# Substitutions in a helical minibinder against an IclR-type helix-turn-helix protein

A glutamate, carrying its negative charge close to exposed leucines, stood out in the largely hydrophobic site used in this run. The target was an HTH iclR-type domain-containing protein from Actinomycetota, possibly a single domain of it, and the binder had 67 residues. All structures and changes in binding described here were computed, not measured.

Target sequence: MRFPHVSDDNPFKVLSPGVESDVLCILGRSPREHSASNIADLTDRSRSQVHMVLQRLVQTELVLRCVLEHWSGYRLNPQHPLTEHVKAIAQLHIQSVTRSTEGA

Starting binder: NIKKELKKKYKKFMKAMIKLILEFGDEDAKKIAKAIREQGDYNAGQWRLIFRLFEEVMAKKRKKKKQ

A model of the two together, with the target as the first chain:
Amino acid sequence: MRFPHVSDDNPFKVLSPGVESDVLCILGRSPREHSASNIADLTDRSRSQVHMVLQRLVQTELVLRCVLEHWSGYRLNPQHPLTEHVKAIAQLHIQSVTRSTEGA
Amino acid sequence: NIKKELKKKYKKFMKAMIKLILEFGDEDAKKIAKAIREQGDYNAGQWRLIFRLFEEVMAKKRKKKKQ
């Protein structure tokens, strides 16, 4: 049905296992707007905790809230000085990459 | 390897947050950021502390500008 396995592939988890790390990972990997419910589904976290994190990040201007017809969409603010750092961490895959010299 | 690259990116992220805290934070926030900067090696607890401090500092800055 659905497989919310972000925790195994979340490079922010090394620093913090909390909801904020999951939210940053989702937003850093995808330039599209995400609803709080969508992020909660992808991270297997409560919607209210995800929404609280998103609102805190909007207050820092690191995250933009975009009003859609019946949803609020959230994405990283491309003008924020931290956005490039969040994206760089989020897009670094922790999973093993097959390397010709390190094959088993 | 990926572990070293991740550590480099964390360090850059920490430095960027500390810079913002030093620029916009009050005396208490600046003291905390300077103490952590002087340690030079950043563990998970220090990253979490700085990130929360960044959130508080920037939220206060935004609220004061709007008023």
């Amino acid at each position: 049905m659905r497989f919310p396995h972000v925790s195994d592939d979340n490079p922010f988890k090394v620093l913090s296992p909390g909801v904020e790390s999951d939210v940053l990972c989702i937003l850093g990997r995808s330039p599209r707007e995400h609803s709080a419910s969508n992020i909660a589904d992808l991270t297997d976290r409560s919607r209210s905790q995800v929404h609280m994190v998103l609102q805190r990040l909007v207050q820092t201007e690191l995250v933009l809230r975009c009003v859609l017809e019946h949803w609020s969409g959230y994405r990283l603010n491309p003008q924020h000085p931290l956005t490039e750092h969040v994206k760089a961490i989020a897009q670094l895959h922790i999973q093993s990459v097959t390397r010709s010299t390190e094959g088993a | 390897n990926i572990k070293k690259e991740l550590k480099k990116k964390y360090k850059k992220f920490m430095k960027a947050m500390i810079k913002l805290i030093l620029e916009f934070g009050d005396e208490d926030a600046k003291k905390i950021a300077k103490a952590i900067r002087e340690q030079g090696d950043y563990n998970a607890g220090q990253w979490r502390l700085i990130f929360r401090l960044f959130e508080e500092v920037m939220a206060k800055k935004r609220k004061k500008k709007k008023q």

The binder met the target through its first and third helices. Helix 1 lay against target Pro11, Phe12 and Leu15 and the stretch from Pro81 to Leu92, while helix 3 ran from target Leu15 past Glu20 to Thr60 and Glu61. Each candidate carried two substitutions in the binder and was compared with the incumbent, the best design up to that point.

## 1. p.Glu5Lys and p.Leu6Met

Given p.Glu5Lys and p.Leu6Met, the candidate was expected to roughly equal the incumbent in binding. In helix 1, Glu5 had only grazed target Leu92, and lysine found no lasting partner. Met6 kept the leucine's contact with target Leu92 and exchanged Pro11 for Ile94, apparently an even hydrophobic trade. The starting design remained the incumbent.

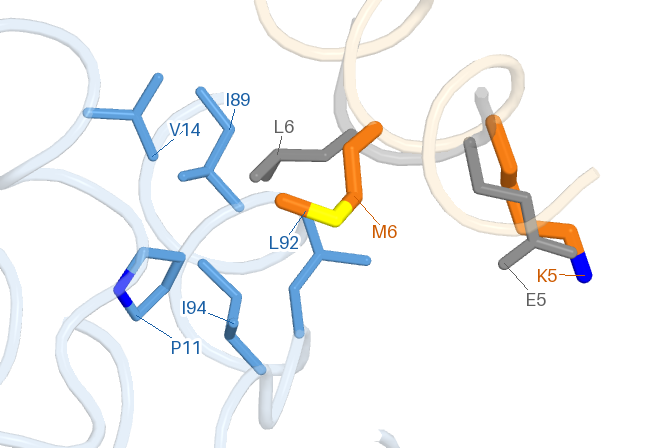
The p.Leu6Met and p.Glu5Lys sites near target Pro11, Leu92 and Ile94, with old side chains gray, new ones orange and target residues blue. Dashes in these pictures mark polar contacts in a single prediction; a bond that most other predictions lack is treated as absent in the text.

## 2. p.Leu20Asp and p.Glu55Val

Once p.Leu20Asp and p.Glu55Val were introduced, the design became a far weaker predicted binder and was dropped. Leu20 in helix 1 had rested on target Pro81 and Leu82, a nonpolar surface poorly suited to a carboxylate, and aspartate scarcely reached it. In helix 3, Glu55 had formed a salt bridge with target Arg56 while lying near the like charge of Glu20. Valine touched target Arg56 and Thr60 but could not form the bridge. Either change could have been costly.

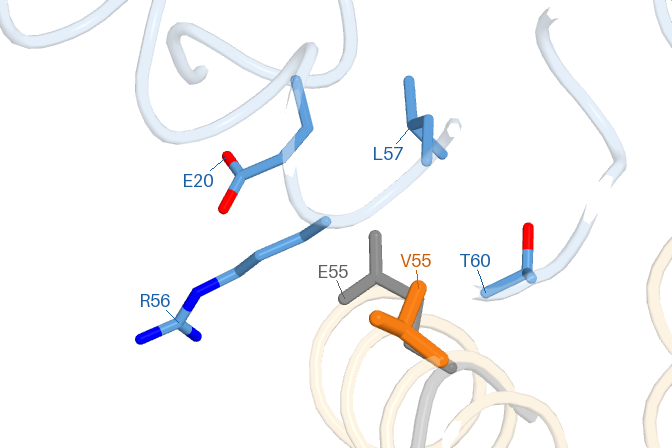
The p.Glu55Val site with target Glu20, Arg56, Leu57 and Thr60.

## 3. p.Lys12Arg and p.Phe13Ala

Predicted binding with p.Lys12Arg and p.Phe13Ala held, and the incumbent stayed. Either basic residue at position 12 only brushed target His85. Phe13, however, had sat among target Phe12, Leu82, His85, Val86 and Ile89, and alanine retained only His85. Binder Leu6 gained target Val14 and binder Trp47 gained Ile89, which may have compensated, but the contacts did not fully explain such tolerance.

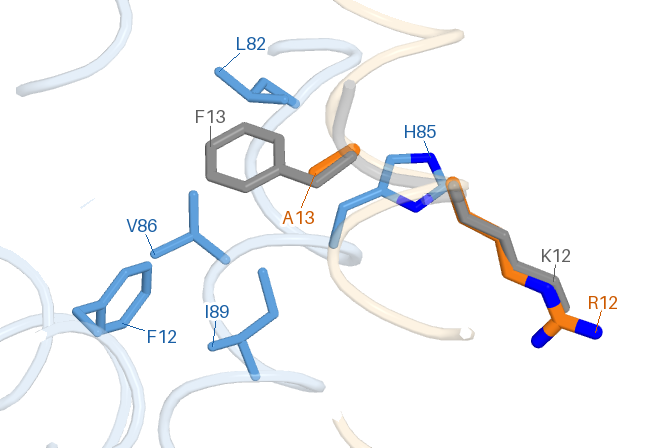
The p.Phe13Ala and p.Lys12Arg sites with target Phe12, Leu82, His85, Val86 and Ile89.

## 4. p.Arg48Leu and p.Arg62Leu

With p.Arg48Leu and p.Arg62Leu, the candidate was expected to match the incumbent, which was retained. Position 48 in helix 3 skimmed target Ser16 before and after. Further along, Arg62 had hydrogen-bonded to the backbone of target Val58 and paired with Glu61, whereas leucine merely leaned on Gln59. Those polar links were probably worth little, as is common where water competes for them.

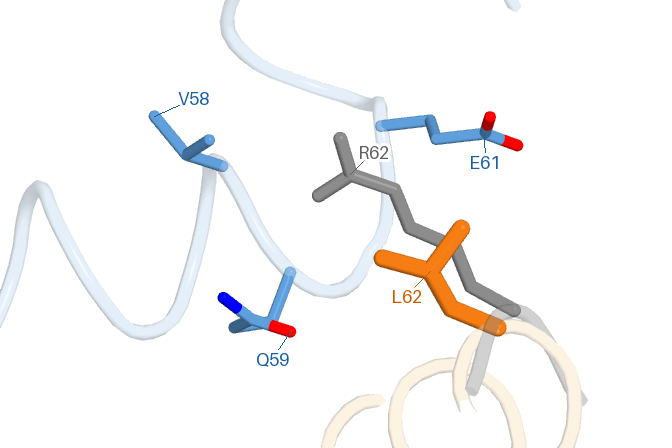
The p.Arg62Leu site with target Val58, Gln59 and Glu61.

## 5. p.Glu55Phe and p.Arg62Gly

After p.Glu55Phe and p.Arg62Gly, the design was a weaker binder in the prediction and was not kept. Phe55 spread over target Arg56, Leu57 and Thr60 but gave up the salt bridge, and Gly62 lost the arginine's contacts altogether. Since leucine had been tolerated at 62, the likelier causes were the uncharged ring at 55 or glycine's tendency to loosen a helix.

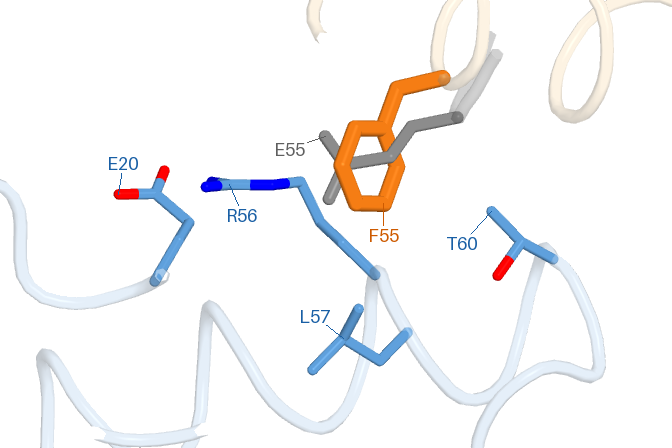
The p.Glu55Phe site with target Glu20, Arg56, Leu57 and Thr60.

## 6. p.Phe13Tyr and p.Met58Val

Computed binding with p.Phe13Tyr and p.Met58Val worsened sharply, so the incumbent stood. Tyr13 kept most of the phenylalanine's neighbors, exchanging target Phe12 for Leu15, while binder Phe51 lost target Leu24. A pocket that tolerated alanine might still object to a longer side chain with a buried hydroxyl. Val58 touched target Thr60 as methionine had, but valine is shorter and less suited to a helix, so it was also a suspect.

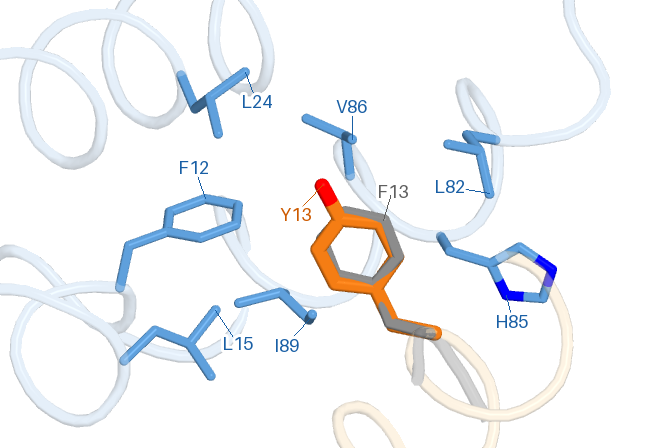
The p.Phe13Tyr site with target Phe12, Leu15, Leu82, His85, Val86 and Ile89.

## 7. p.Glu55Asp and p.Met58Gln

Given p.Glu55Asp and p.Met58Gln, the candidate was expected to fall far short of the incumbent, and it was discarded. The shorter Asp55 still touched target Thr60 but no longer bridged to Arg56. Gln58 added hydrogen bonds to target His80 and the Thr60 backbone, yet these did not rescue the pair. Polar groups must shed water to make such bonds, so methionine may have been the better occupant.

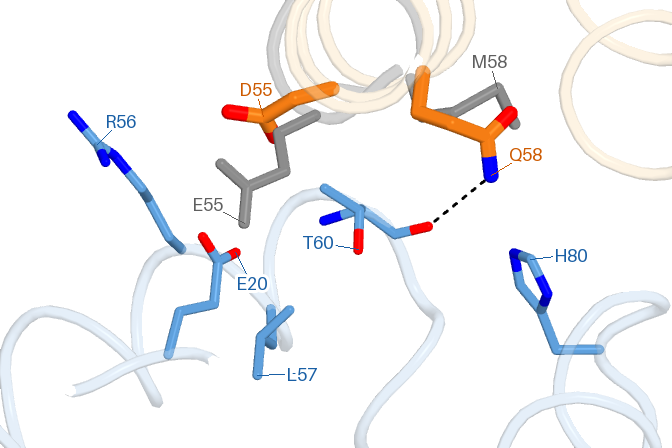
The p.Glu55Asp and p.Met58Gln sites with target Glu20, Arg56, Thr60 and His80.

## 8. p.Phe51Ala and p.Ala59Ser

Once p.Phe51Ala and p.Ala59Ser were in place, the design became a weaker predicted binder and was set aside. Phe51 in helix 3 had covered target Glu20, Leu24 and Leu57, none of which alanine could reach. Position 59 stayed at the fringe of target Gln59. Uncovering the target's leucines was the more plausible cause.

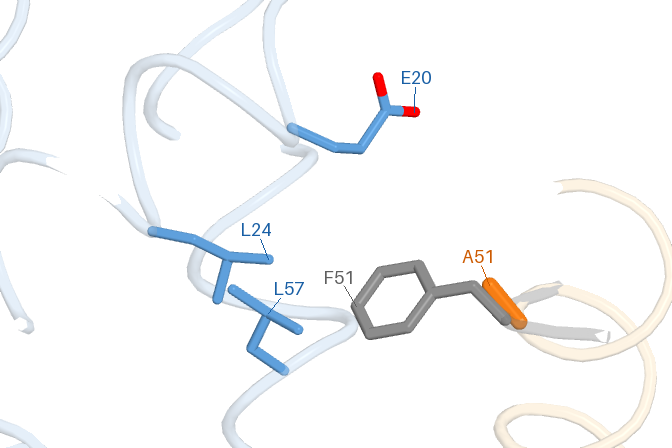
The p.Phe51Ala site with target Glu20, Leu24 and Leu57.

## 9. p.Leu20Phe and p.Glu55Leu

Modelled binding with p.Leu20Phe and p.Glu55Leu worsened greatly, leaving the incumbent unchanged. Phe20 met target Pro81 and Leu82 as leucine had, but binder Phe13 lost target Phe12 and binder Phe54 lost His80, suggesting that the ring crowded its surroundings. Leu55 kept only target Thr60. As before, removing the Arg56 salt bridge without any replacement coincided with a decline, though its share could not be separated.

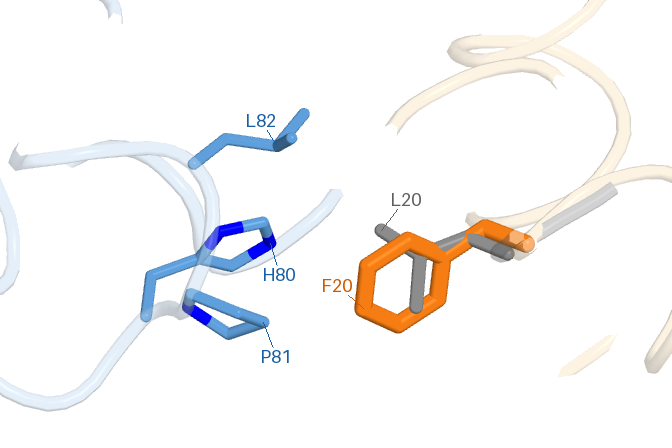
The p.Leu20Phe site with target His80, Pro81 and Leu82.

## 10. p.Ile2Phe and p.Tyr10Ala

Given p.Ile2Phe and p.Tyr10Ala, the candidate was expected to surpass the incumbent, and both substitutions were carried forward. At the start of helix 1, Ile2 had touched target Leu92 and Val97. Phenylalanine instead lay among target Pro11, Val14, Leu92, His93 and Ile94, a mostly nonpolar cluster well suited to a broad ring. Ala10 kept target Leu15 but lost the tyrosine's contact with Ile89 and its hydrogen bond to the Pro11 backbone. Binder Leu6 gained target Val14 and Ile89, so the smaller residue may have let the helix settle closer.

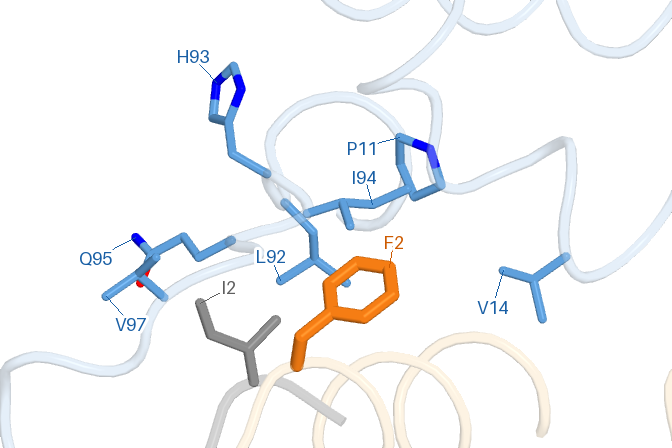
The p.Ile2Phe site with target Pro11, Val14, Leu92, His93, Ile94 and Val97.

## 11. p.Lys12Ala and p.Phe54Trp

Once p.Lys12Ala and p.Phe54Trp were introduced, the design was predicted to be neither tighter nor weaker, and it was not adopted. Position 12 remained marginal to target His85. In helix 3, Trp54 preserved the phenylalanine's contacts with target Thr60, His80 and Leu82 and added Leu62. Binder Phe51 meanwhile slipped off target Glu20 and Leu57, perhaps cancelling the gain.

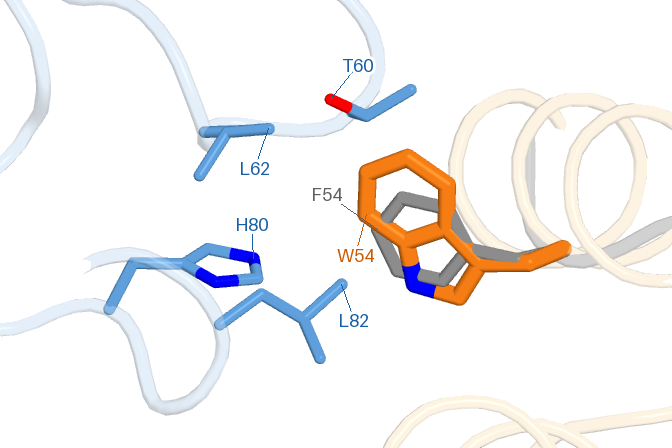
The p.Phe54Trp site with target Thr60, Leu62, His80 and Leu82.

## 12. p.Gln46Arg and p.Glu55Lys

Predicted binding with p.Gln46Arg and p.Glu55Lys improved, and this candidate became the incumbent. Neither residue at position 46 engaged the target persistently. Lys55 kept target Thr60 and abandoned Arg56, but turned the repulsion from Glu20 into a salt bridge, while binder Arg52 lost its own bridge to that glutamate. The charge reversal was the probable source of the gain, although Arg46 could have helped indirectly. Unlike the earlier replacements at 55, lysine had found a new charge partner.

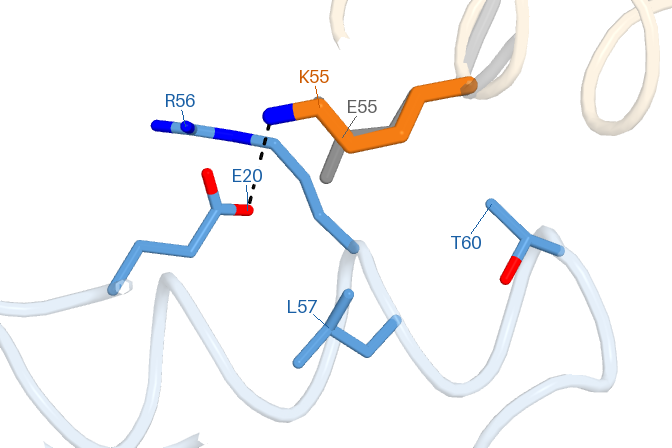
The p.Glu55Lys site with target Glu20, Arg56, Leu57 and Thr60.

## 13. p.Phe2Val and p.Met17Tyr

With p.Phe2Val and p.Met17Tyr, the candidate was expected to bind far less well than the incumbent and was rejected. Val2 left the cluster that the ring had occupied and touched only target Val97. Further along helix 1, Tyr17 met target Leu82 just as methionine had. The vacated cluster was the clearest loss, though the bulkier tyrosine may have contributed.

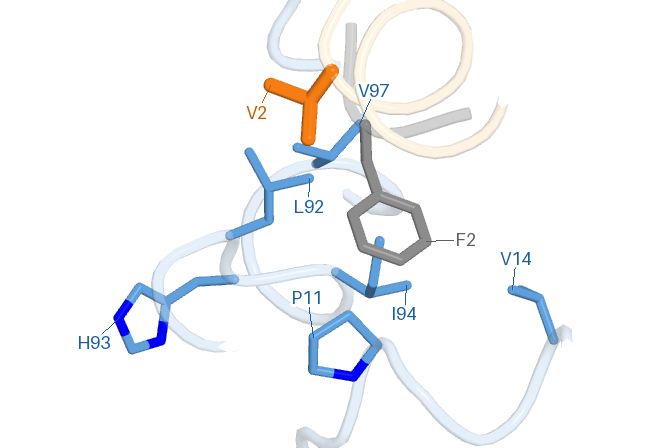
The p.Phe2Val site with target Pro11, Val14, Leu92, His93, Ile94 and Val97.

## 14. p.Trp47Phe and p.Lys65Arg

After p.Trp47Phe and p.Lys65Arg, the design was neither a tighter nor a weaker binder in the model, so the incumbent remained. In helix 3, Phe47 kept the tryptophan's contacts with target Leu15 and Ser16 but lost Phe12. Arg65 formed a salt bridge with target Glu61, where lysine had made no stable contact. Either both effects were small or they offset each other.

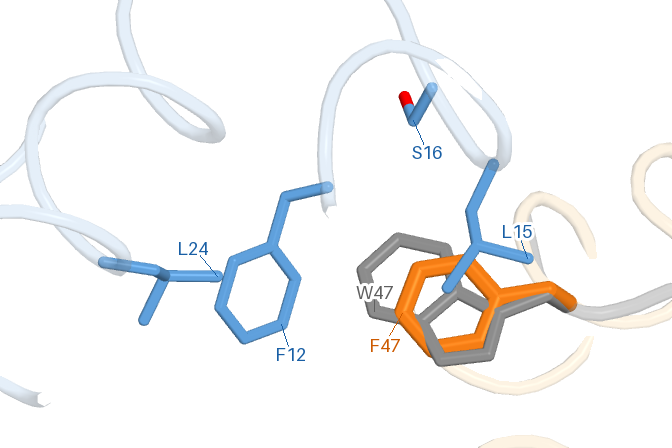
The p.Trp47Phe site with target Phe12, Leu15, Ser16 and Leu24.

## 15. p.Asn1Gln and p.Arg62Asn

Computed binding with p.Asn1Gln and p.Arg62Asn held, and neither was taken forward. The binder's first residue had no persistent partner in either form. Asn62 replaced the arginine's hydrogen bond to the backbone of target Val58 with one to that of Gln59, and it touched Glu61. This agreed with the earlier tolerance of leucine there.

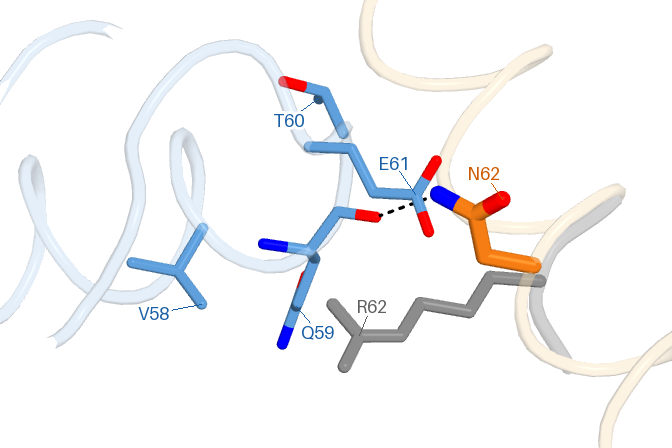
The p.Arg62Asn site with target Val58, Gln59, Thr60 and Glu61.

## 16. p.Asn1Ser and p.Trp47Phe

Given p.Asn1Ser and p.Trp47Phe, the candidate was expected to equal the incumbent, which again stayed. Ser1, like asparagine, remained clear of the target, and Phe47 once more kept target Leu15 and Ser16 while losing Phe12. With no Arg65 bridge to compensate this time, the smaller ring appeared sufficient by itself.

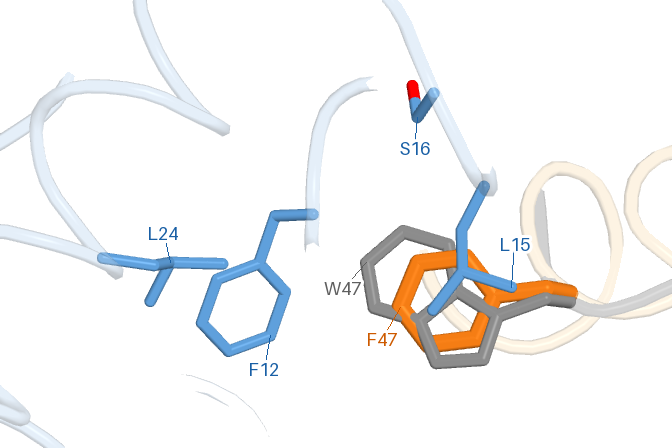
The p.Trp47Phe site beside target Phe12, Leu15, Ser16 and Leu24.

## 17. p.Phe2Leu and p.Lys55Glu

Once p.Phe2Leu and p.Lys55Glu were introduced, the design became a weaker predicted binder and was not kept. Of the ring's partners, Leu2 retained only target His93. Glu55 recovered the bridge to target Arg56, but also the repulsion from Glu20. The decline fitted the earlier readings of both positions without showing which mattered more.

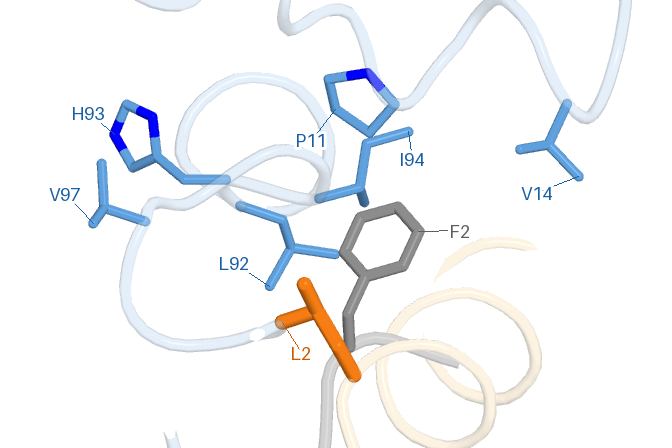
The p.Phe2Leu site with target Pro11, Val14, Leu92, His93, Ile94 and Val97.

## The best design

Candidate 12 was the best overall, carrying p.Ile2Phe, p.Tyr10Ala, p.Gln46Arg and p.Glu55Lys. It was predicted to bind far better than the starting design, with a confidently modelled interface.

Final binder: NFKKELKKKAKKFMKAMIKLILEFGDEDAKKIAKAIREQGDYNAGRWRLIFRLFKEVMAKKRKKKKQ

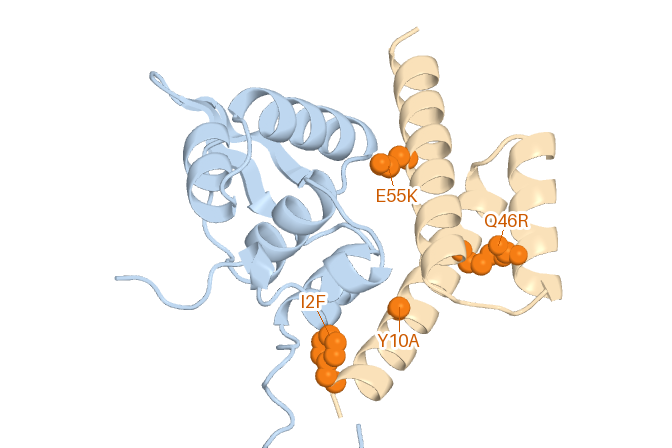
The final complex, with the target pale blue, the binder pale orange and side chains that differ from the start as orange spheres.

## What the predictions favored

Because substitutions came in pairs, preferences at single positions were inferences. On binder helix 1, the predictions favored an aromatic ring at 2, reaching between target Pro11 and Ile94, accompanied by alanine at 10 and a hydrophobic residue at 6. Leucine was favored at 20, against target Pro81 and Leu82. Phe13 sat centrally, yet alanine was tolerated there.

On binder helix 3, they favored aromatic side chains at 47 over target Leu15, at 51 over Leu24 and at 54 beside His80 and Leu82, with either phenylalanine or tryptophan serving at 47 and 54. Position 55 did best with a lysine facing target Glu20, and 58 with methionine against Thr60. Binder positions 1, 12, 48 and 65 accepted the changes tried, as did 62 apart from glycine.

The substitutions to avoid, on this evidence, were those found in candidates with weaker predicted binding: smaller aliphatic residues at 2, tyrosine at 13 or 17, aspartate or phenylalanine at 20, alanine at 51, acidic or nonpolar residues at 55, valine or glutamine at 58, and glycine at 62. Overall, the predictions favored well-fitted cover of the target's hydrophobic patches and a positive charge opposite its Glu20.